Researcher: How does this starting nanobody sit on its target, an ArnR1-like winged helix-turn-helix domain-containing protein from Methanosarcinaceae?

Target: MMEEIDEIDLFLDSQVKTEKELMQEKCEKTYNAASSQTRRNIMRTVCFLGKRKVELLKETGLDEAALKFHTEILISADFLFQDEKGVYRLTELGLKVLPKL

Starting nanobody: QVQLQESGGGLVQAGGSLRLSCAASGRTFSIKRMGWYRQAPGKEREFVATINSNGFTSYADSVKGRFTISRDNAKNTVYLQMNSLKPEDTAVYYCAAAPSSNLYGAKNPSNYDYWGQGTQVTVSS

Here is the predicted structure of the unmutated complex.
């Protein structure tokens, strides 16, 4: 059978997400990322100045494993990113959400 | 879900310039980073440049100072301005896109979800 049949099966199986479902998942990811006091503190620490890993470890008091865990969640929710030198920075979305946290 | 279409490739003499475009269509609201890779015959795909939705960029060392990546927010399009072209820049150039704004690790092609079909750039001496 042809590859086209597999695409039709996926569409018919409802694995294809609608725009509403994709936006709801984004809202839930956003909510989950912001639900942690630790992650809110990371965001406040970074703010608009950017922070290197060592600065974040010192200022938040987190160990490396905890920082990695929380920053990966923030990055997945698009609140945080690292520039090419590894400096943590809030995204435009992260900066917009921060005052509301 | 997202489709990427490259354009602007062609034949150019060494020292010349070329501008590549990559237009995104479909569910583009999820795209937070776009970039360019290239592949010469018999070689592995090589990172060239990337730009995130916040305007931060990263470049391969081999193209710094010669290539500039930019984004036109109104058109969901990224450009690669290639100046001072060398025969070594000859390759198929691929556009790629990802749902993360992160630039650290953006040189790894596994961190891109969507790929274009490629456009040939040939630099003759």
């Amino acid at each position: 059978m042809m590859e086209e049949i597999d695409e039709i099966d996926l569409f018919l199986d409802s694995q294809v997400k609608t725009e509403k479902e994709l936006m709801q998942e984004k809202c839930e990811k956003t909510y989950n990322a912001a639900s942690s006091q630790t992650r809110r503190n990371i965001m406040r620490t970074v703010c608009f100045l950017g922070k290197r890993k060592v600065e974040l470890l010192k200022e938040t008091g987190l160990d490396e494993a905890a920082l990695k865990f929380h920053t990966e969640i923030l990055i997945s929710a698009d609140f945080l990113f690292q520039d090419e030198k590894g400096v943590y920075r809030l995204t435009e979305l992260g900066l917009k959400v921060l005052p509301k946290l | 879900q997202v489709q990427l279409q490259e354009s602007g490739g062609g034949l150019v003499q060494a020292g010349g310039s070329l501008r590549l475009s990559c237009a995104a269509s479909g569910r583009t609201f999820s795209i937070k980073r776009m970039g360019w890779y290239r592949q010469a015959p018999g070689k592995e795909r090589e990172f060239v440049a990337t730009i995130n939705s916040n305007g931060f960029t990263s470049y391969a060392d081999s193209v710094k100072g010669r290539f500039t990546i930019s984004r036109d927010n109104a058109k969901n399009t990224v450009y690669l301005q290639m100046n001072s072209l060398k025969p070594e820049d000859t390759a198929v150039y691929y556009c790629a896109a990802a749902p993360s704004s992160n630039l650290y690790g953006a040189k790894n092609p596994s961190n891109y979800d969507y790929w274009g079909q490629g456009t040939q750039v040939t630099v003759s001496s």

Modeller: Every structure and binding effect here is a computed estimate, presumably sensible but never measured. Numbering runs sequentially along each chain rather than by an antibody scheme.

The binder's CDR3 loop lies along a target strand, where N102, L103 and Y104 hydrogen-bond to the backbone of target Q82. Binder S101 hydrogen-bonds to target D78. In CDR2, N54 and F56 rest against target F81, and S58 hydrogen-bonds to target E84. In CDR1, R27 reaches target K17 and L22, while K32 forms a salt bridge with target D78.

Researcher: With that as the current lead, what does F56V+L103H+Y104Q do?

Modeller: It is predicted to weaken binding greatly. In the lead, binder F56 covers target F81 and R89, L103 meets target D83, and Y104 lies over target Q82, K85 and G86. The variant cannot be placed reliably. Losing nonpolar surface in two loops may be the cause, but no single replacement can be blamed.

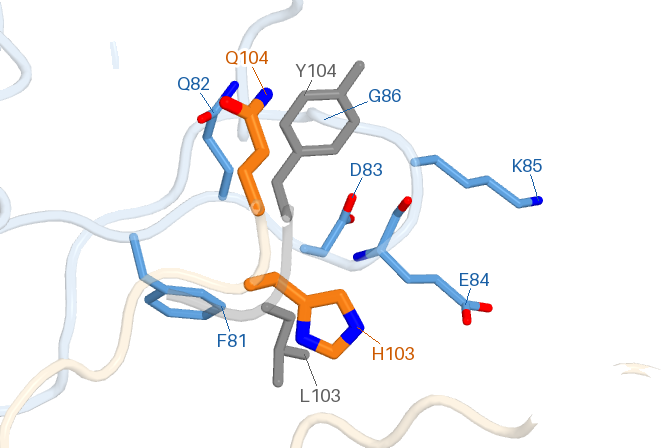
Y104Q and L103H overlaid on the earlier pose near target Q82, D83 and K85, with old side chains gray, new ones orange and target residues blue. Only one of the repeated predictions is pictured each time, with dashes for its possible hydrogen bonds; the text goes by what most predictions agree on, which may be fewer bonds.

Researcher: What about N52M+Y59K in CDR2?

Modeller: Predicted affinity is much lower. Binder N52 only grazes target F81, as Y59 does target E84. Such marginal contacts do not explain why the variant has no dependable pose.

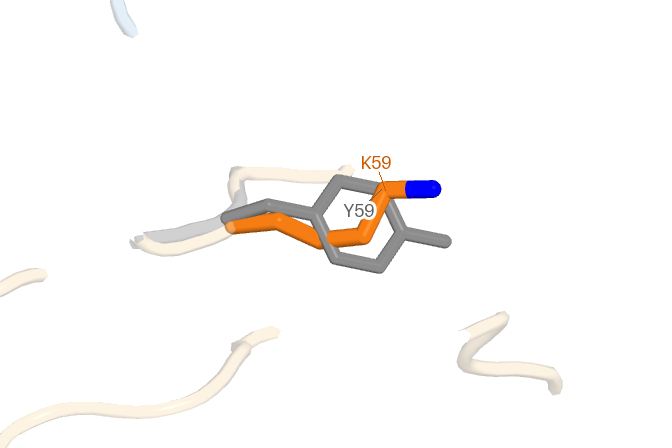
Y59K overlaid on the earlier pose, with no target residue near enough to draw.

Researcher: And N102H alone, in CDR3?

Modeller: That comes out far behind in the prediction. The binder's asparagine fits against target I75 and Q82 and hydrogen-bonds to the Q82 backbone. With histidine, the placement becomes uncertain. Its ring can also form hydrogen bonds, but probably has the wrong size or geometry here.

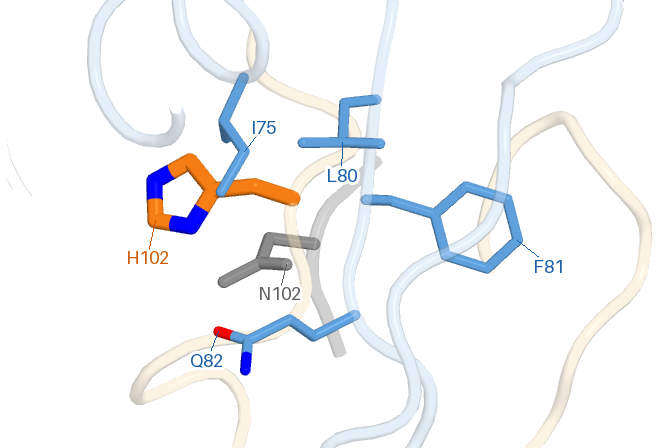
N102H on the earlier pose, beside target I75, F81 and Q82.

Researcher: How does N102D compare with the lead?

Modeller: It too is predicted to bind far worse, with no settled pose. Aspartate has nearly asparagine's shape, so bulk cannot be the whole story. It removes a hydrogen-bond donor and would put a negative charge beside target I75 and the Q82 backbone, suggesting that the neutral amide matters.

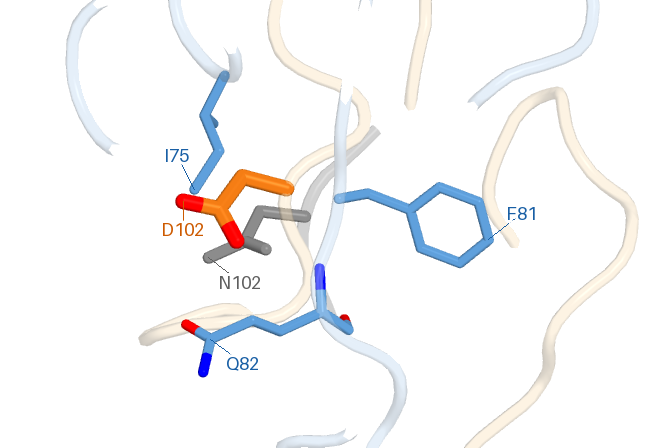
N102D on the earlier pose, with target I75, F81 and Q82.

Researcher: What happens with K32A+L103T?

Modeller: The pair is markedly inferior by the score. Alanine cannot keep binder K32's salt bridge to target D78, and threonine offers less reach than L103 toward target D83. Either could matter, and the variant's position is too uncertain to reveal new contacts.

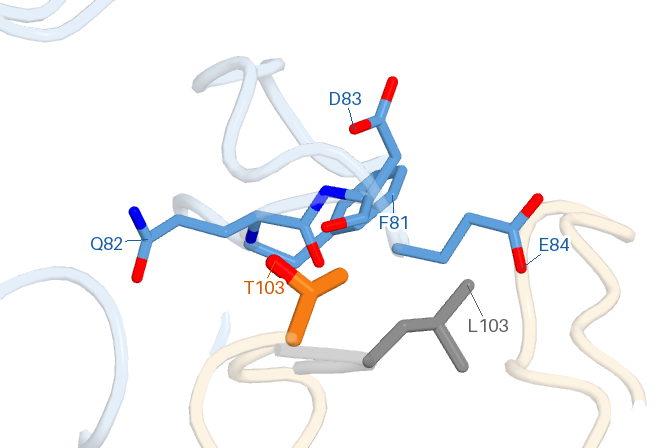
L103T on the earlier pose, alongside target F81 through E84.

Researcher: The next step is R27K+F29Y+Y104F. How does it fare?

Modeller: Predicted affinity is about unchanged, so the start remains the current lead. Binder K27 loses arginine's hydrogen bond to the target K17 backbone and only brushes target K17 and L22. Meanwhile, Y29 settles on target L22, where F29 had no steady partner, so loss and gain may cancel. Binder F104 keeps the tyrosine's contacts, suggesting that the hydroxyl is dispensable.

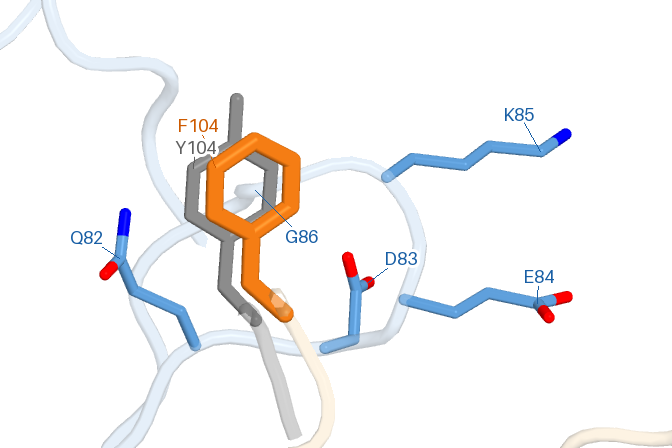
Y104F beside target Q82, K85 and G86.

Researcher: And S100G+Y104F?

Modeller: This is predicted to weaken binding sharply, and no reliable pose emerges. Since F104 kept its contacts in the previous step, suspicion falls on S100G. Binder S100 only skims target I75, but glycine adds backbone freedom and could loosen the loop that presents S101 and N102.

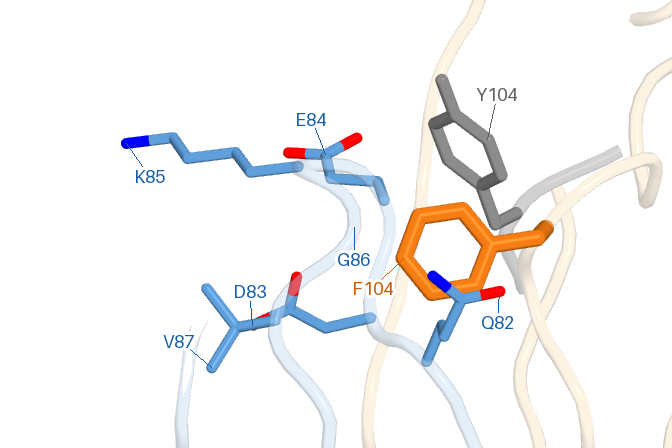
Y104F on the earlier pose, near target Q82 through V87.

Researcher: What does S101W+N102Q give?

Modeller: It comes out far behind in the prediction. Binder S101 hydrogen-bonds to target D78 while tucked against target F81, and tryptophan may not fit there. Glutamine keeps the amide of binder N102 but adds a carbon, possibly misaligning it with the target Q82 backbone. With two replacements and no trustworthy pose, both explanations are tentative.

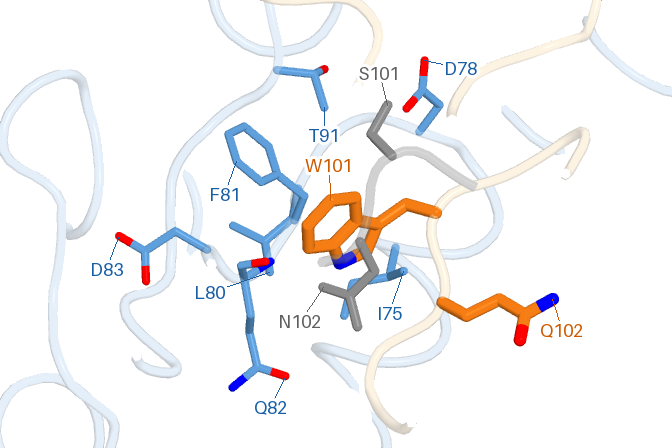
S101W and N102Q on the earlier pose, among target I75, D78, F81 and Q82.

Researcher: How about R27N+L103Y?

Modeller: Predicted affinity is far lower, and the binder's placement is unresolved. Asparagine may be too short to reach target K17 and L22 as R27 does. Tyrosine may crowd target D83 and disturb the backbone hydrogen bond between binder position 103 and target Q82.

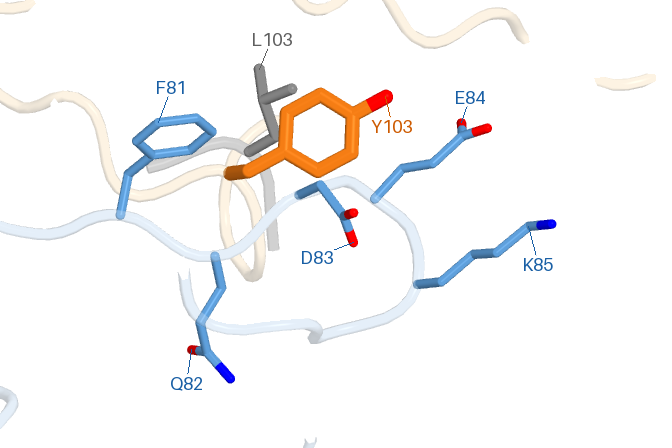
L103Y on the earlier pose, next to target Q82, D83 and E84.

Researcher: What follows from P99D+Y104V, both in CDR3?

Modeller: The pair is predicted to strengthen binding, and this becomes the current lead. The contacts do not explain why. Neither proline nor aspartate at binder position 99 has a steady partner. V104 still touches target Q82 but gives up the backbone hydrogen bond and the contacts with target K85 and G86, while binder N102 loses its packing against Q82. Removing proline's constraint might let the loop settle differently, but neither replacement is tested alone.

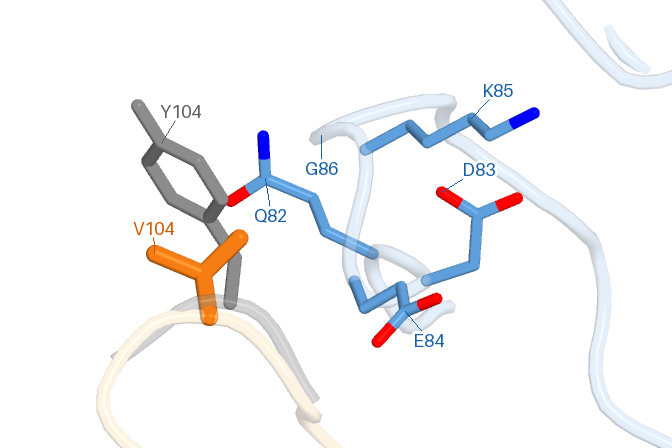
Y104V with target Q82, K85 and G86.

Researcher: On that lead, what does F56Y+Y59K do?

Modeller: It is superior by the score, and both replacements carry forward. Binder Y56 lies against target F81 and R89 just as phenylalanine did, and binder N102 regains its packing on target Q82. K59, like the tyrosine before it, hardly reaches target E84, although a positive charge may suit that acidic neighbour. Its acceptance here also suggests that N52M was the trouble in the earlier pairing, though the background differs.

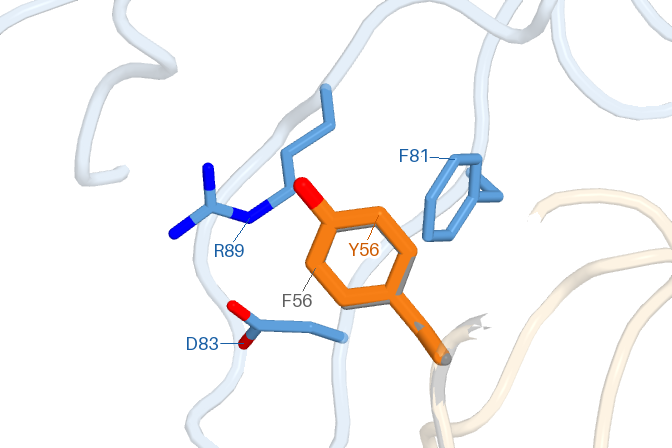
F56Y beside target F81, D83 and R89.

Researcher: And R27D+Y56D?

Modeller: That variant is predicted to bind far worse and has no convincing pose. In the lead, binder R27 leans on target L22, and Y56 on target F81 and R89. Aspartate might seem a natural partner for arginine, but both replacements trade packing surface for a short, charged group beside a hydrophobic residue, which is probably costly.

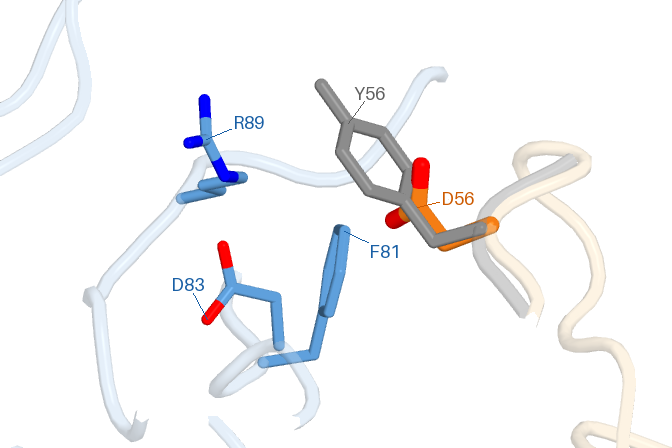
Y56D on the earlier pose, near target F81, D83 and R89.

Researcher: How does R27W+F29W+Y56F turn out?

Modeller: It comes out ahead in the prediction and becomes the current lead. In CDR1, R27 was touching only target L22, whereas W27 spreads over target T18, E19 and L22. Binder F29 had come to rest on target M23, and W29 now covers target E19, L22 and M23 and hydrogen-bonds to E19. Broad indole rings, each with an NH donor, plausibly suit this partly hydrophobic, partly acidic helix face. Binder position 56 returns to phenylalanine with the same partners, so the tryptophans are the likelier contributors, though not isolated.

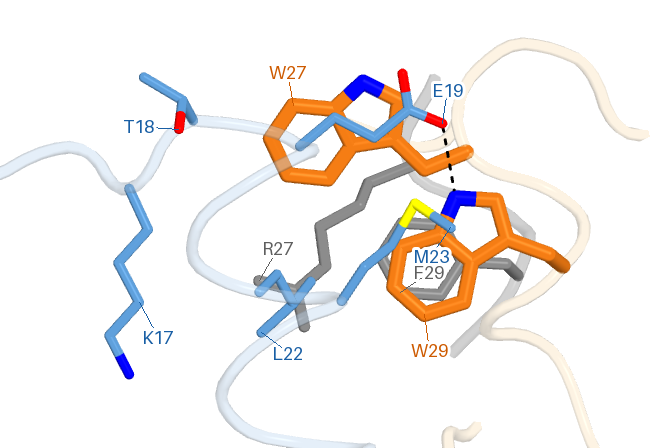
F29W and R27W against target T18, E19, L22 and M23.

Researcher: What about W29F+N54Y?

Modeller: Predicted affinity is much lower. Binder F29 touches target M23 and K26 but loses the tryptophan's contacts with target E19 and L22, including the hydrogen bond. In CDR2, Y54 keeps asparagine's contacts with target F81 and T91, adds target E92 and hydrogen-bonds to target D78. Either those additions fail to repay the CDR1 loss, or tyrosine brings strain of its own. New contacts do not guarantee improvement.

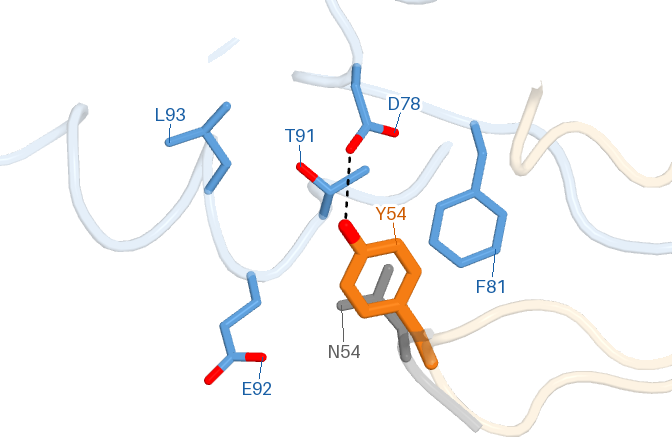
N54Y among target D78, F81, T91 and E92.

Researcher: And S30I by itself?

Modeller: It is predicted to bind better and joins the current lead. Binder S30 had no lasting target contact, and isoleucine only just reaches target L22. Its neighbour W29, however, gains packing against target K26. The benefit may be indirect, with the branched side chain helping to position CDR1.

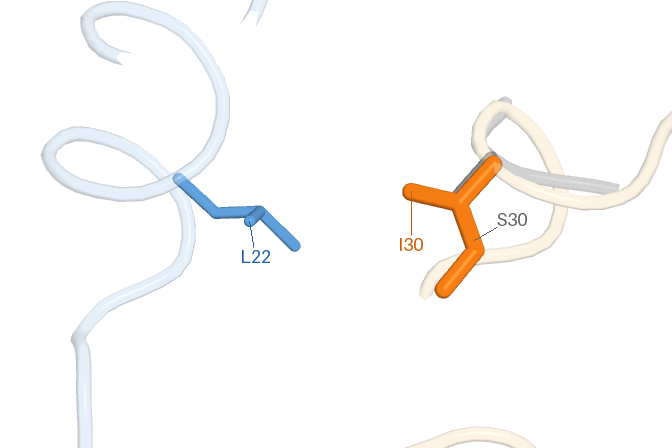
S30I near target L22.

Researcher: What does W29F+N102L do?

Modeller: It is predicted to weaken binding severely, leaving no clear pose. Binder W29 now spans target E19, L22, M23 and K26, and phenylalanine is smaller and cannot donate its hydrogen bond. Leucine might suit target I75, but its side chain cannot hydrogen-bond to the target Q82 backbone as an amide can. Both losses may contribute.

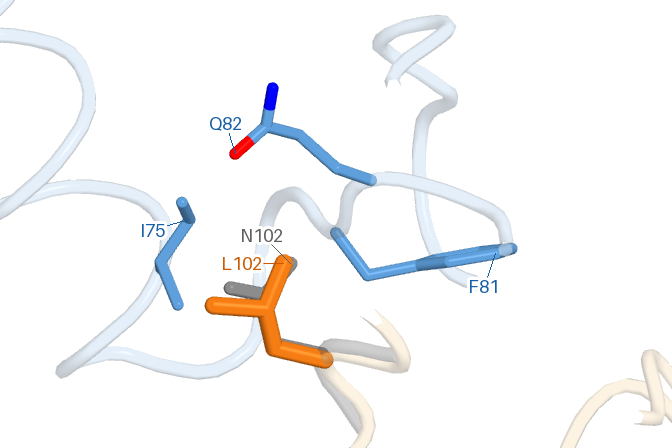
N102L on the earlier pose, facing target I75, F81 and Q82.

Researcher: And N52I+N102Y?

Modeller: That is far inferior by the score, again without a dependable placement. Binder N52 makes only glancing contact with target F81, while tyrosine would put a large ring where N102 meets target I75 and the Q82 backbone. A poor fit there agrees with the other replacements at 102, though N52I may also hurt.

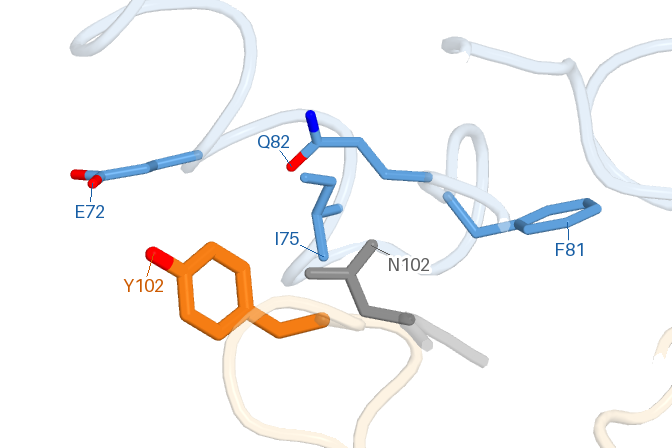
N102Y on the earlier pose, near target E72, I75, F81 and Q82.

Researcher: Which design is best overall?

Modeller: The one carrying R27W+F29W+S30I+Y59K+P99D+Y104V, which is predicted to bind far better than the start. In its confidently modelled interface, binder D99 forms a salt bridge with target K26, absent when that replacement first appeared. Binder K32 still touches target D78, but without its original salt bridge.

Final nanobody: QVQLQESGGGLVQAGGSLRLSCAASGWTWIIKRMGWYRQAPGKEREFVATINSNGFTSKADSVKGRFTISRDNAKNTVYLQMNSLKPEDTAVYYCAAADSSNLVGAKNPSNYDYWGQGTQVTVSS

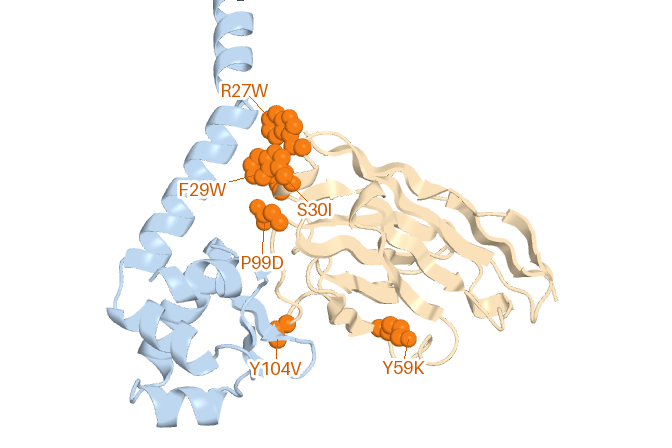
The whole final complex, with the target pale blue, the binder pale orange and side chains that differ from the start as orange spheres.

Researcher: So what does this target want from a binder?

Modeller: The predictions favor a precise fit along the target strand around F81 and Q82. That means asparagine at binder position 102, a small hydrogen-bonding serine at 101, and leucine at 103 with its backbone paired to target Q82. CDR2 supports this with an aromatic ring at 56 against target F81 and R89, asparagine at 54, and S58 bonding to target E84. Binder position 104 is more forgiving, accepting phenylalanine or valine in some combinations.

On the target helix from E19 to K26, they favor broad coverage by binder tryptophans at 27 and 29, with isoleucine at 30 and an acidic residue at 99 opposite target K26.

The clearest thing to avoid is replacing binder N102, since both single replacements there fall far behind. The predictions also disfavor glycine at 100, bulk at 101, replacing N52 or L103, removing the ring at 56 and shrinking W29, although those warnings rest on combined replacements.